# Designing a minibinder against a DUF3144 domain-containing protein

The target is a DUF3144 domain-containing protein from Xanthomonadaceae.

Target sequence: MSQQDTPAPGTVGTPLDPAFFDCVNQYLELTNKHAQQHGLKRTSIAALYAAARFNAHVYLSVEGDAAAARSEFLDYMTTLYRRMLNEHLDGLGQERNIAVGESELAAEYAALQAAQAAAANADKPE

Starting binder: MKTKFEAYYDAFEELLEEAYEQGDYSYLIFIFLLFYKPARKELSKDELDKFYELFDYYDEKFEQ

Co-folded model of the target and the binder:
Amino acid sequence: MSQQDTPAPGTVGTPLDPAFFDCVNQYLELTNKHAQQHGLKRTSIAALYAAARFNAHVYLSVEGDAAAARSEFLDYMTTLYRRMLNEHLDGLGQERNIAVGESELAAEYAALQAAQAAAANADKPE
Amino acid sequence: MKTKFEAYYDAFEELLEEAYEQGDYSYLIFIFLLFYKPARKELSKDELDKFYELFDYYDEKFEQ
């Protein structure tokens, strides 16, 4: 929290204002509408294309040395997207009872599950 | 004895520090999303504000 009128977190690559999930849901509503009109595969490619173009725009708007930081930016974006894709495959597979194979996020899930177990112990009767 | 908030917060802090130590900004973003989603179902608004404050602290360190 800043006292200098510093912009909220959420410059390049941060998804972190409290309305984030409302924004995500709006995008999903749009992709669902387009999938009804054009099919799932075409919509998936269009959404990925639009995301890539927007993120390239953001990069060029904020990066002071675009040539020097290009590889780092591409690695950052693809690594983040891969992690998100892993999480959603895992979550949707579980929700739909579809076997999706081994997740790349096992260590992260273990850390979260340990925190949840500790939280459950804090709630136990004295 | 840890409260429910402290259980989530301590684990979250350790992973954010790891992301910072490794210089891995994409991991910082991902850990926030991974922890905040379940935490918002169990913690109060004031407690979730502390998640944002901690993330902002590390996000600012990456900007330095």

Every structure and binding outcome here is a prediction from a computed model, not a measurement.

## The second helix and its neighbors

The first round puts isoleucine in place of Pro38, which lies in the binder's second helix against target Leu112. On the matter of this replacement, predicted binding is essentially unaffected. Ile38 also rests on Leu112, so either nonpolar side chain seems adequate. The starting binder remains the best design so far.

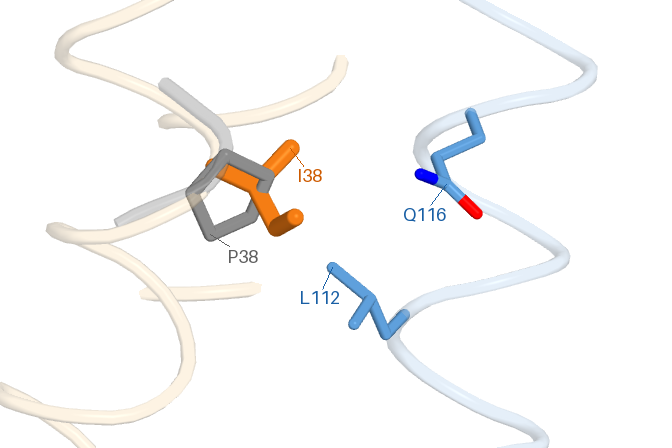
Isoleucine in place of Pro38 near target Leu112 and Gln116, with the old side chain gray, the new one orange and target residues blue. These views use one predicted model apiece and draw its polar contacts as dashes; the text follows the consensus of the predictions, so the two can differ.

The next round tries arginine in place of Tyr27 and methionine in place of Leu33. Tyr27 lies against target Arg83 and hydrogen-bonds to Glu108, while Leu33 touches target Pro15 and Phe20. Should the binder carry both, its affinity is predicted to rise. Arg27 forms a salt bridge with Glu108, despite sitting near the positive Arg83, and Met33 settles against target Leu16 and Met84. Either the charge pairing or methionine's flexible reach could be responsible. Both are carried forward.

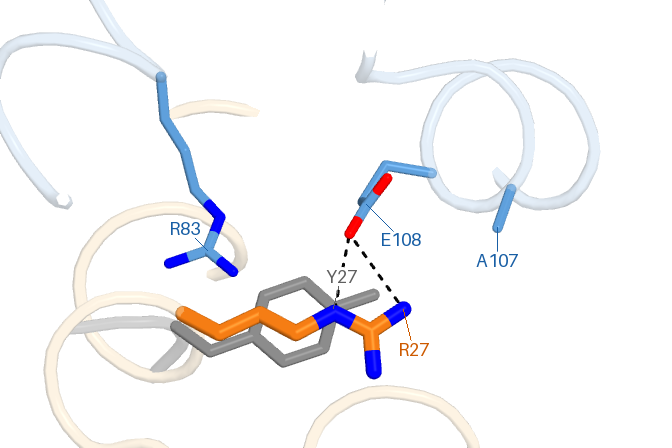
Arginine in place of Tyr27, with target Arg83, Ala107 and Glu108.

In the first helix, phenylalanine goes in place of Lys4, which touches target Ala119 and forms a salt bridge with Asp123. What this does, basically, is sharply reduce predicted binding. The model finds no reliable bound arrangement. A nonpolar ring cannot pair with aspartate, which may explain the loss, and Lys4 stays.

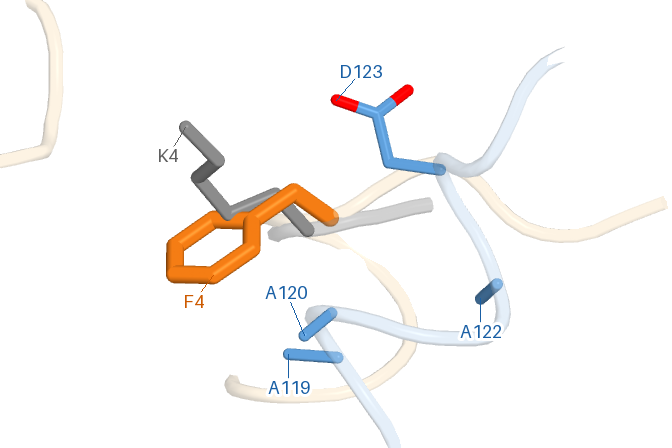
Phenylalanine in place of Lys4, with target Ala119, Ala120, Ala122 and Asp123.

Let's talk about valine in place of Lys2, serine in place of Tyr8 and lysine in place of Phe30. Lys2, ahead of the first helix, grazes target Ala122. Tyr8 covers target Gln116 and Ala119, and Phe30 nestles among target Arg83, Met84, Glu87 and Leu105. Together the replacements hurt predicted binding badly and are dropped. The binder's position becomes uncertain. Removing two aromatic rings plausibly costs packing, though blame cannot be divided.

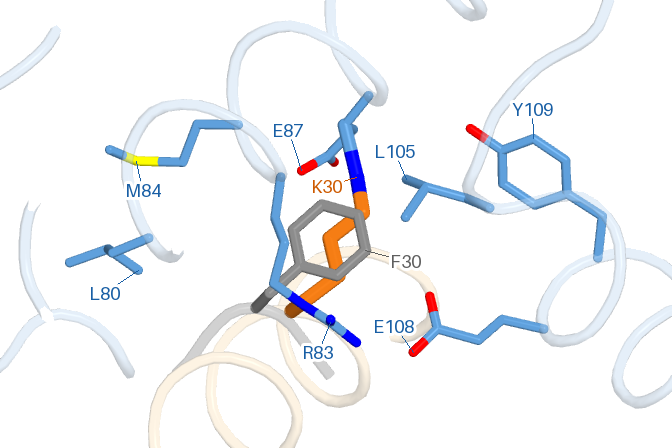
Lysine in place of Phe30, among target residues including Arg83, Met84, Glu87 and Leu105.

Next come alanine in place of Ser26 and leucine in place of Phe35. Ser26 fits against target Tyr76, Thr79 and Leu80 and hydrogen-bonds to Arg83, while Phe35 covers target Ala111 and Leu112. With this pair, predicted binding suffers greatly. Ala26 keeps the packing but has no hydroxyl for the hydrogen bond, and Leu35 makes no lasting contact. Either loss could matter, and neither replacement is kept.

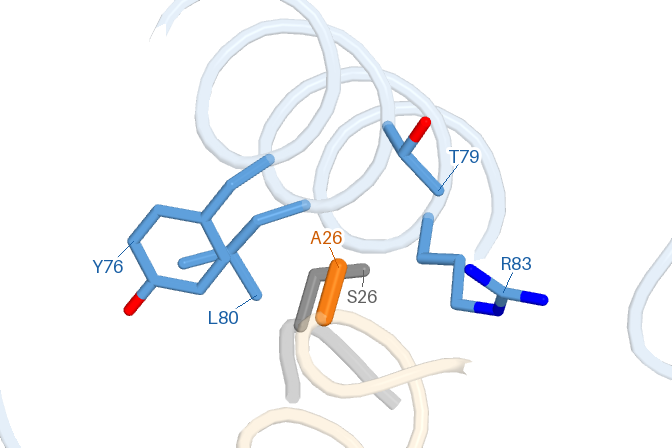
Alanine in place of Ser26, with target Tyr76, Thr79, Leu80 and Arg83.

Another round combines isoleucine in place of Lys4, asparagine in place of Phe30 and valine in place of Phe35. The old residues supply, respectively, the salt bridge to target Asp123, the packing around Met84 and the cover over Ala111 and Leu112. Should the binder carry all three, its computed affinity falls steeply. No dependable complex emerges, perhaps because a charge and two large nonpolar surfaces disappear at once. The set is discarded.

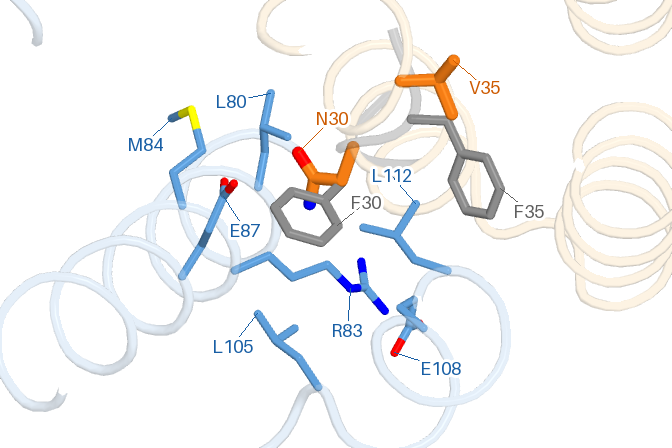
Asparagine in place of Phe30 and valine in place of Phe35, overlaid on the earlier design's pose near target residues including Met84 and Leu112.

## Around the target's Tyr76, Met84 and Ala111

Now arginine goes in place of Tyr25, tyrosine in place of Phe55 and glutamate in place of Asp56. Tyr25, in the second helix, leans on target Tyr76. In the third helix, Phe55 brushes target Pro15, and Asp56 brushes Thr11 and Thr14. What the trio does is boost predicted binding, giving a new best design so far.

Arg25 still leans on Tyr76, Tyr55 only skims that ring, and Glu56 has no stable partner. These contacts explain little. The gain may arise elsewhere, since binder Lys37 now forms a salt bridge with target Glu87, binder Leu15 reaches Glu108, and binder Tyr52 meets Pro15.

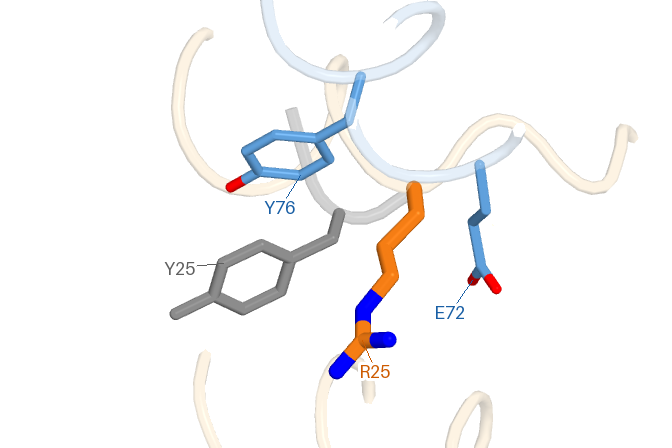
Arginine in place of Tyr25, with target Glu72 and Tyr76.

Consider tyrosine in place of Phe30 and isoleucine in place of Met33. Both old residues touch target Met84, and Met33 also touches target Leu16. The pair is predicted to hurt binding severely. Tyr30 keeps the ring's other neighbors and adds Glu108, and Ile33 keeps Leu16, but neither reaches Met84. The added hydroxyl or the shorter, branched chain may spoil that nonpolar fit. Both are set aside.

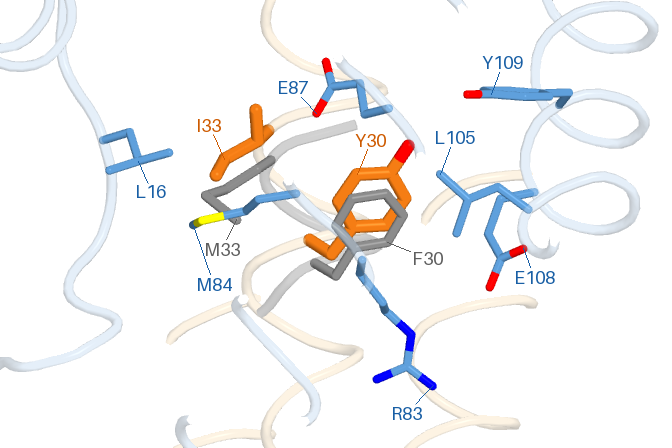
Tyrosine in place of Phe30 and isoleucine in place of Met33, near target residues including Leu16, Met84 and Glu108.

The following round tests only tryptophan in place of Phe30, the ring between target Arg83, Met84, Glu87 and Leu105. Here predicted binding suffers heavily. Trp30 hydrogen-bonds to Glu87 and touches Glu108 but loses Met84, while binder Phe35 slips off Ala111. The site appears sensitive to shape, and a new hydrogen bond does not compensate. Phe30 stays.

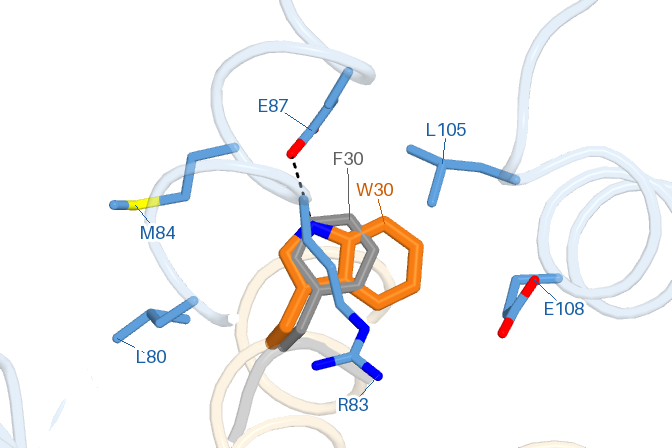
Tryptophan in place of Phe30, with target Leu80, Arg83, Met84, Glu87, Leu105 and Glu108.

Then come valine in place of Ala7, lysine in place of Arg27 and tyrosine in place of Phe35. Ala7 touches target Ala118 and Ala119, Arg27 pairs with Glu108, and Phe35 spans Ala111 and Leu112. Should the binder carry these, its affinity is expected to fall a long way, so none is kept. Val7 adds contact with Ala115 and Lys27 preserves the salt bridge, but Tyr35 loses Ala111 and binder Leu15 leaves Glu108. Disturbed packing is a plausible cause, although no single replacement is isolated.

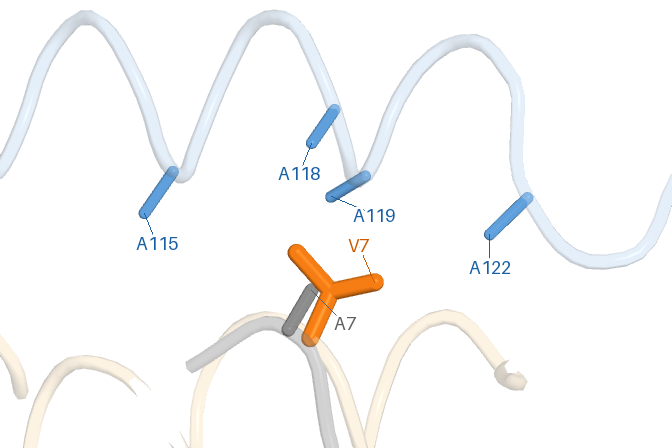
Valine in place of Ala7, with target Ala115, Ala118, Ala119 and Ala122.

Methionine next goes in place of the binder's Leu15, a first-helix residue resting on target Glu108 and Ala111. What this does, basically, is leave predicted binding about as it was. Met15 has the same partners, suggesting that either medium-sized nonpolar chain serves. The best design so far keeps leucine.

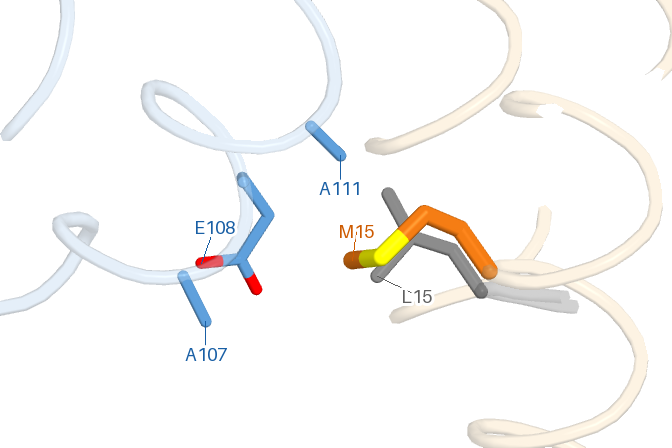
Methionine in place of Leu15, with target Ala107, Glu108 and Ala111.

Let's turn to leucine in place of Phe30 and arginine in place of Met33, the two residues sharing target Met84. The combination hurts predicted binding and is not adopted. Leu30 loses Met84 and Glu87, while Arg33 trades its nonpolar partners for a salt bridge with Glu87. Binder Ile29, Leu34 and Lys37 also lose contacts. The new charge pair apparently cannot repay the lost packing.

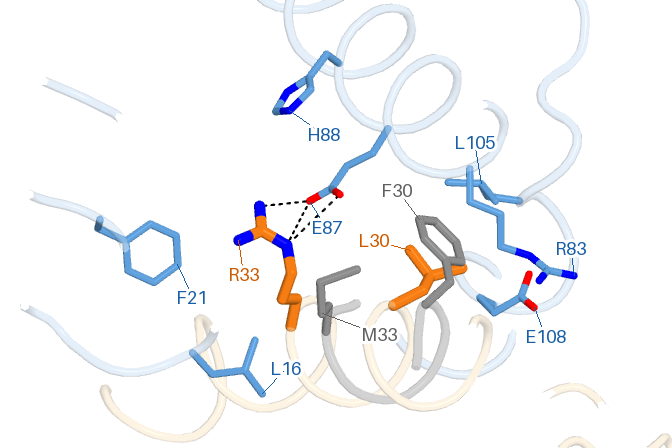
Leucine in place of Phe30 and arginine in place of Met33, near target residues including Leu16, Arg83 and Glu87.

Another pairing is lysine in place of Phe30, from the site beside target Met84, and valine in place of Pro38, which rests on target Leu112. On the matter of these two, modeled binding suffers greatly, and both are dropped. Lys30 forms a salt bridge with Glu87 but abandons Met84. Val38 keeps Leu112 and adds Gln116. Since isoleucine was tolerated at position 38, the lysine is the likelier cause.

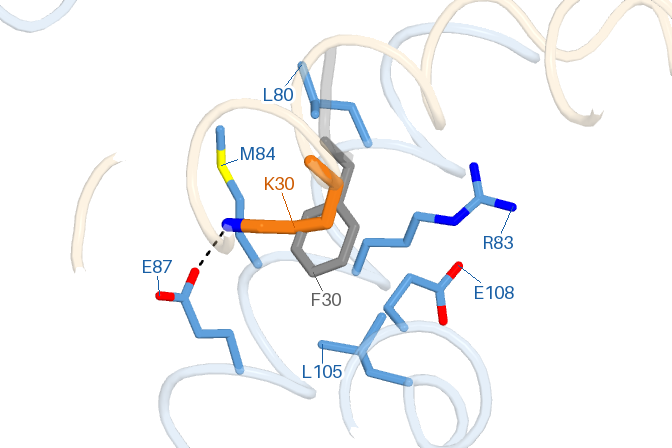
Lysine in place of Phe30, with target Leu80, Arg83, Met84, Glu87, Leu105 and Glu108.

Glutamine then goes in place of Ser26, which now touches target Tyr76 and Leu80 and hydrogen-bonds to Arg83. Should the binder carry it, predicted affinity falls sharply. Gln26 retains only Tyr76, and binder Arg25 loses its hold on that ring. Glutamine is probably too long for this spot. Taken with the alanine variant, this suggests a need for both small size and a hydrogen-bonding group. Ser26 stays.

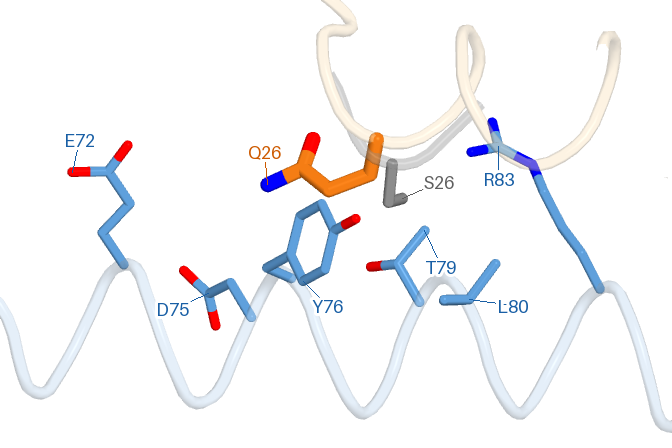
Glutamine in place of Ser26, near target residues including Tyr76, Leu80 and Arg83.

## Beside the target's Leu16 and Leu112

This round puts tyrosine in place of Phe32, a second-helix residue lying against target Leu16. What the replacement does is boost predicted binding, and it joins the best design so far. Tyr32 keeps the packing and adds a hydrogen bond to the backbone of Leu16. That addition is the likely benefit, and it appears to outweigh a new close approach between two negative charges, binder Glu42 and target Asp123.

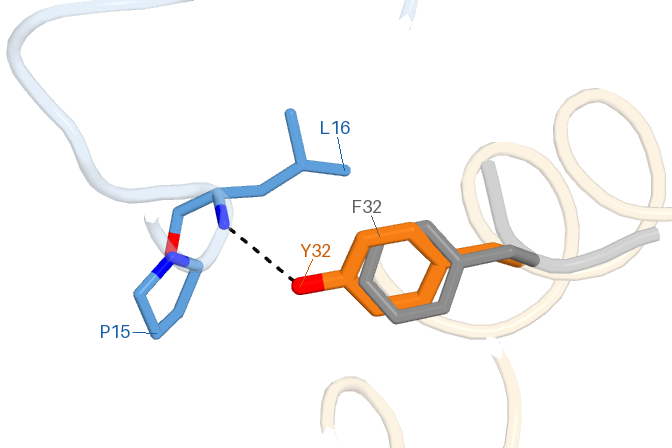
Tyrosine in place of Phe32, with target Pro15 and Leu16.

Now take phenylalanine in place of the binder's Leu16, leucine in place of Tyr20 and serine in place of Pro38. The first two, in the first helix, have no persistent target contact, while Pro38 touches target Leu112. The set hurts predicted binding badly and is discarded. Phe16 and Leu20 likewise find no steady partner, and Ser38 exchanges Leu112 for a hydrogen bond to Gln116. Binder Tyr8 also loses Leu112, and Lys4 loses its salt bridge to Asp123. Either the polar serine or altered packing within the binder could have shifted the first helix.

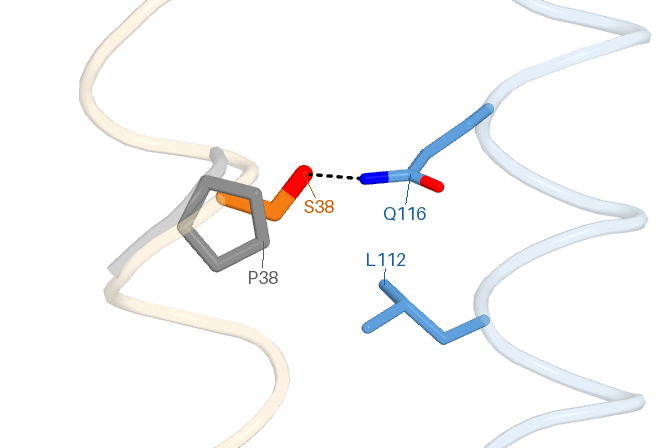
Serine in place of Pro38, with target Leu112 and Gln116.

## What the target wants

The best design overall carries Arg25, Arg27, Tyr32, Met33, Tyr55 and Glu56. It is predicted to bind far better than the starting binder, with a confidently modeled interface.

Final binder: MKTKFEAYYDAFEELLEEAYEQGDRSRLIFIYMLFYKPARKELSKDELDKFYELYEYYDEKFEQ

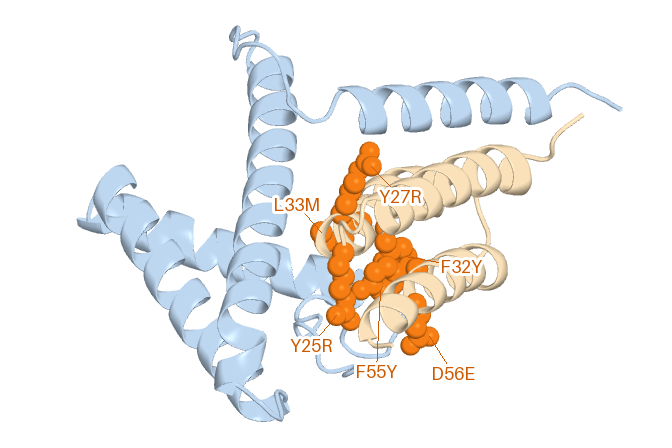
The whole final complex, with the target pale blue, the binder pale orange and side chains that differ from the start as orange spheres.

The predictions favor a closely fitted second helix. Position 30 calls for phenylalanine against target Met84 and Leu105, since every variant with another residue there fares worse. Position 26 prefers a small serine that hydrogen-bonds to target Arg83, and position 32 prefers a tyrosine that reaches the backbone of target Leu16. Methionine at 33, beside target Leu16 and Met84, and phenylalanine at 35, over Ala111 and Leu112, also look favorable, though the evidence comes from combined replacements. Positions 15 and 38 allow some nonpolar variation.

Around this core, the models favor positive side chains facing the target's acidic ones: Lys4 with Asp123, Arg27 with Glu108 and Lys37 with Glu87. In the final model, binder Arg25, Tyr52 and Tyr55 also hydrogen-bond to target Thr6, Thr14 and Thr11, respectively, though their separate contributions are unknown.

The predictions argue against removing the charge at position 4, lengthening the side chain at 26, or giving up nonpolar packing on target Met84 or Leu112 to gain a polar bond.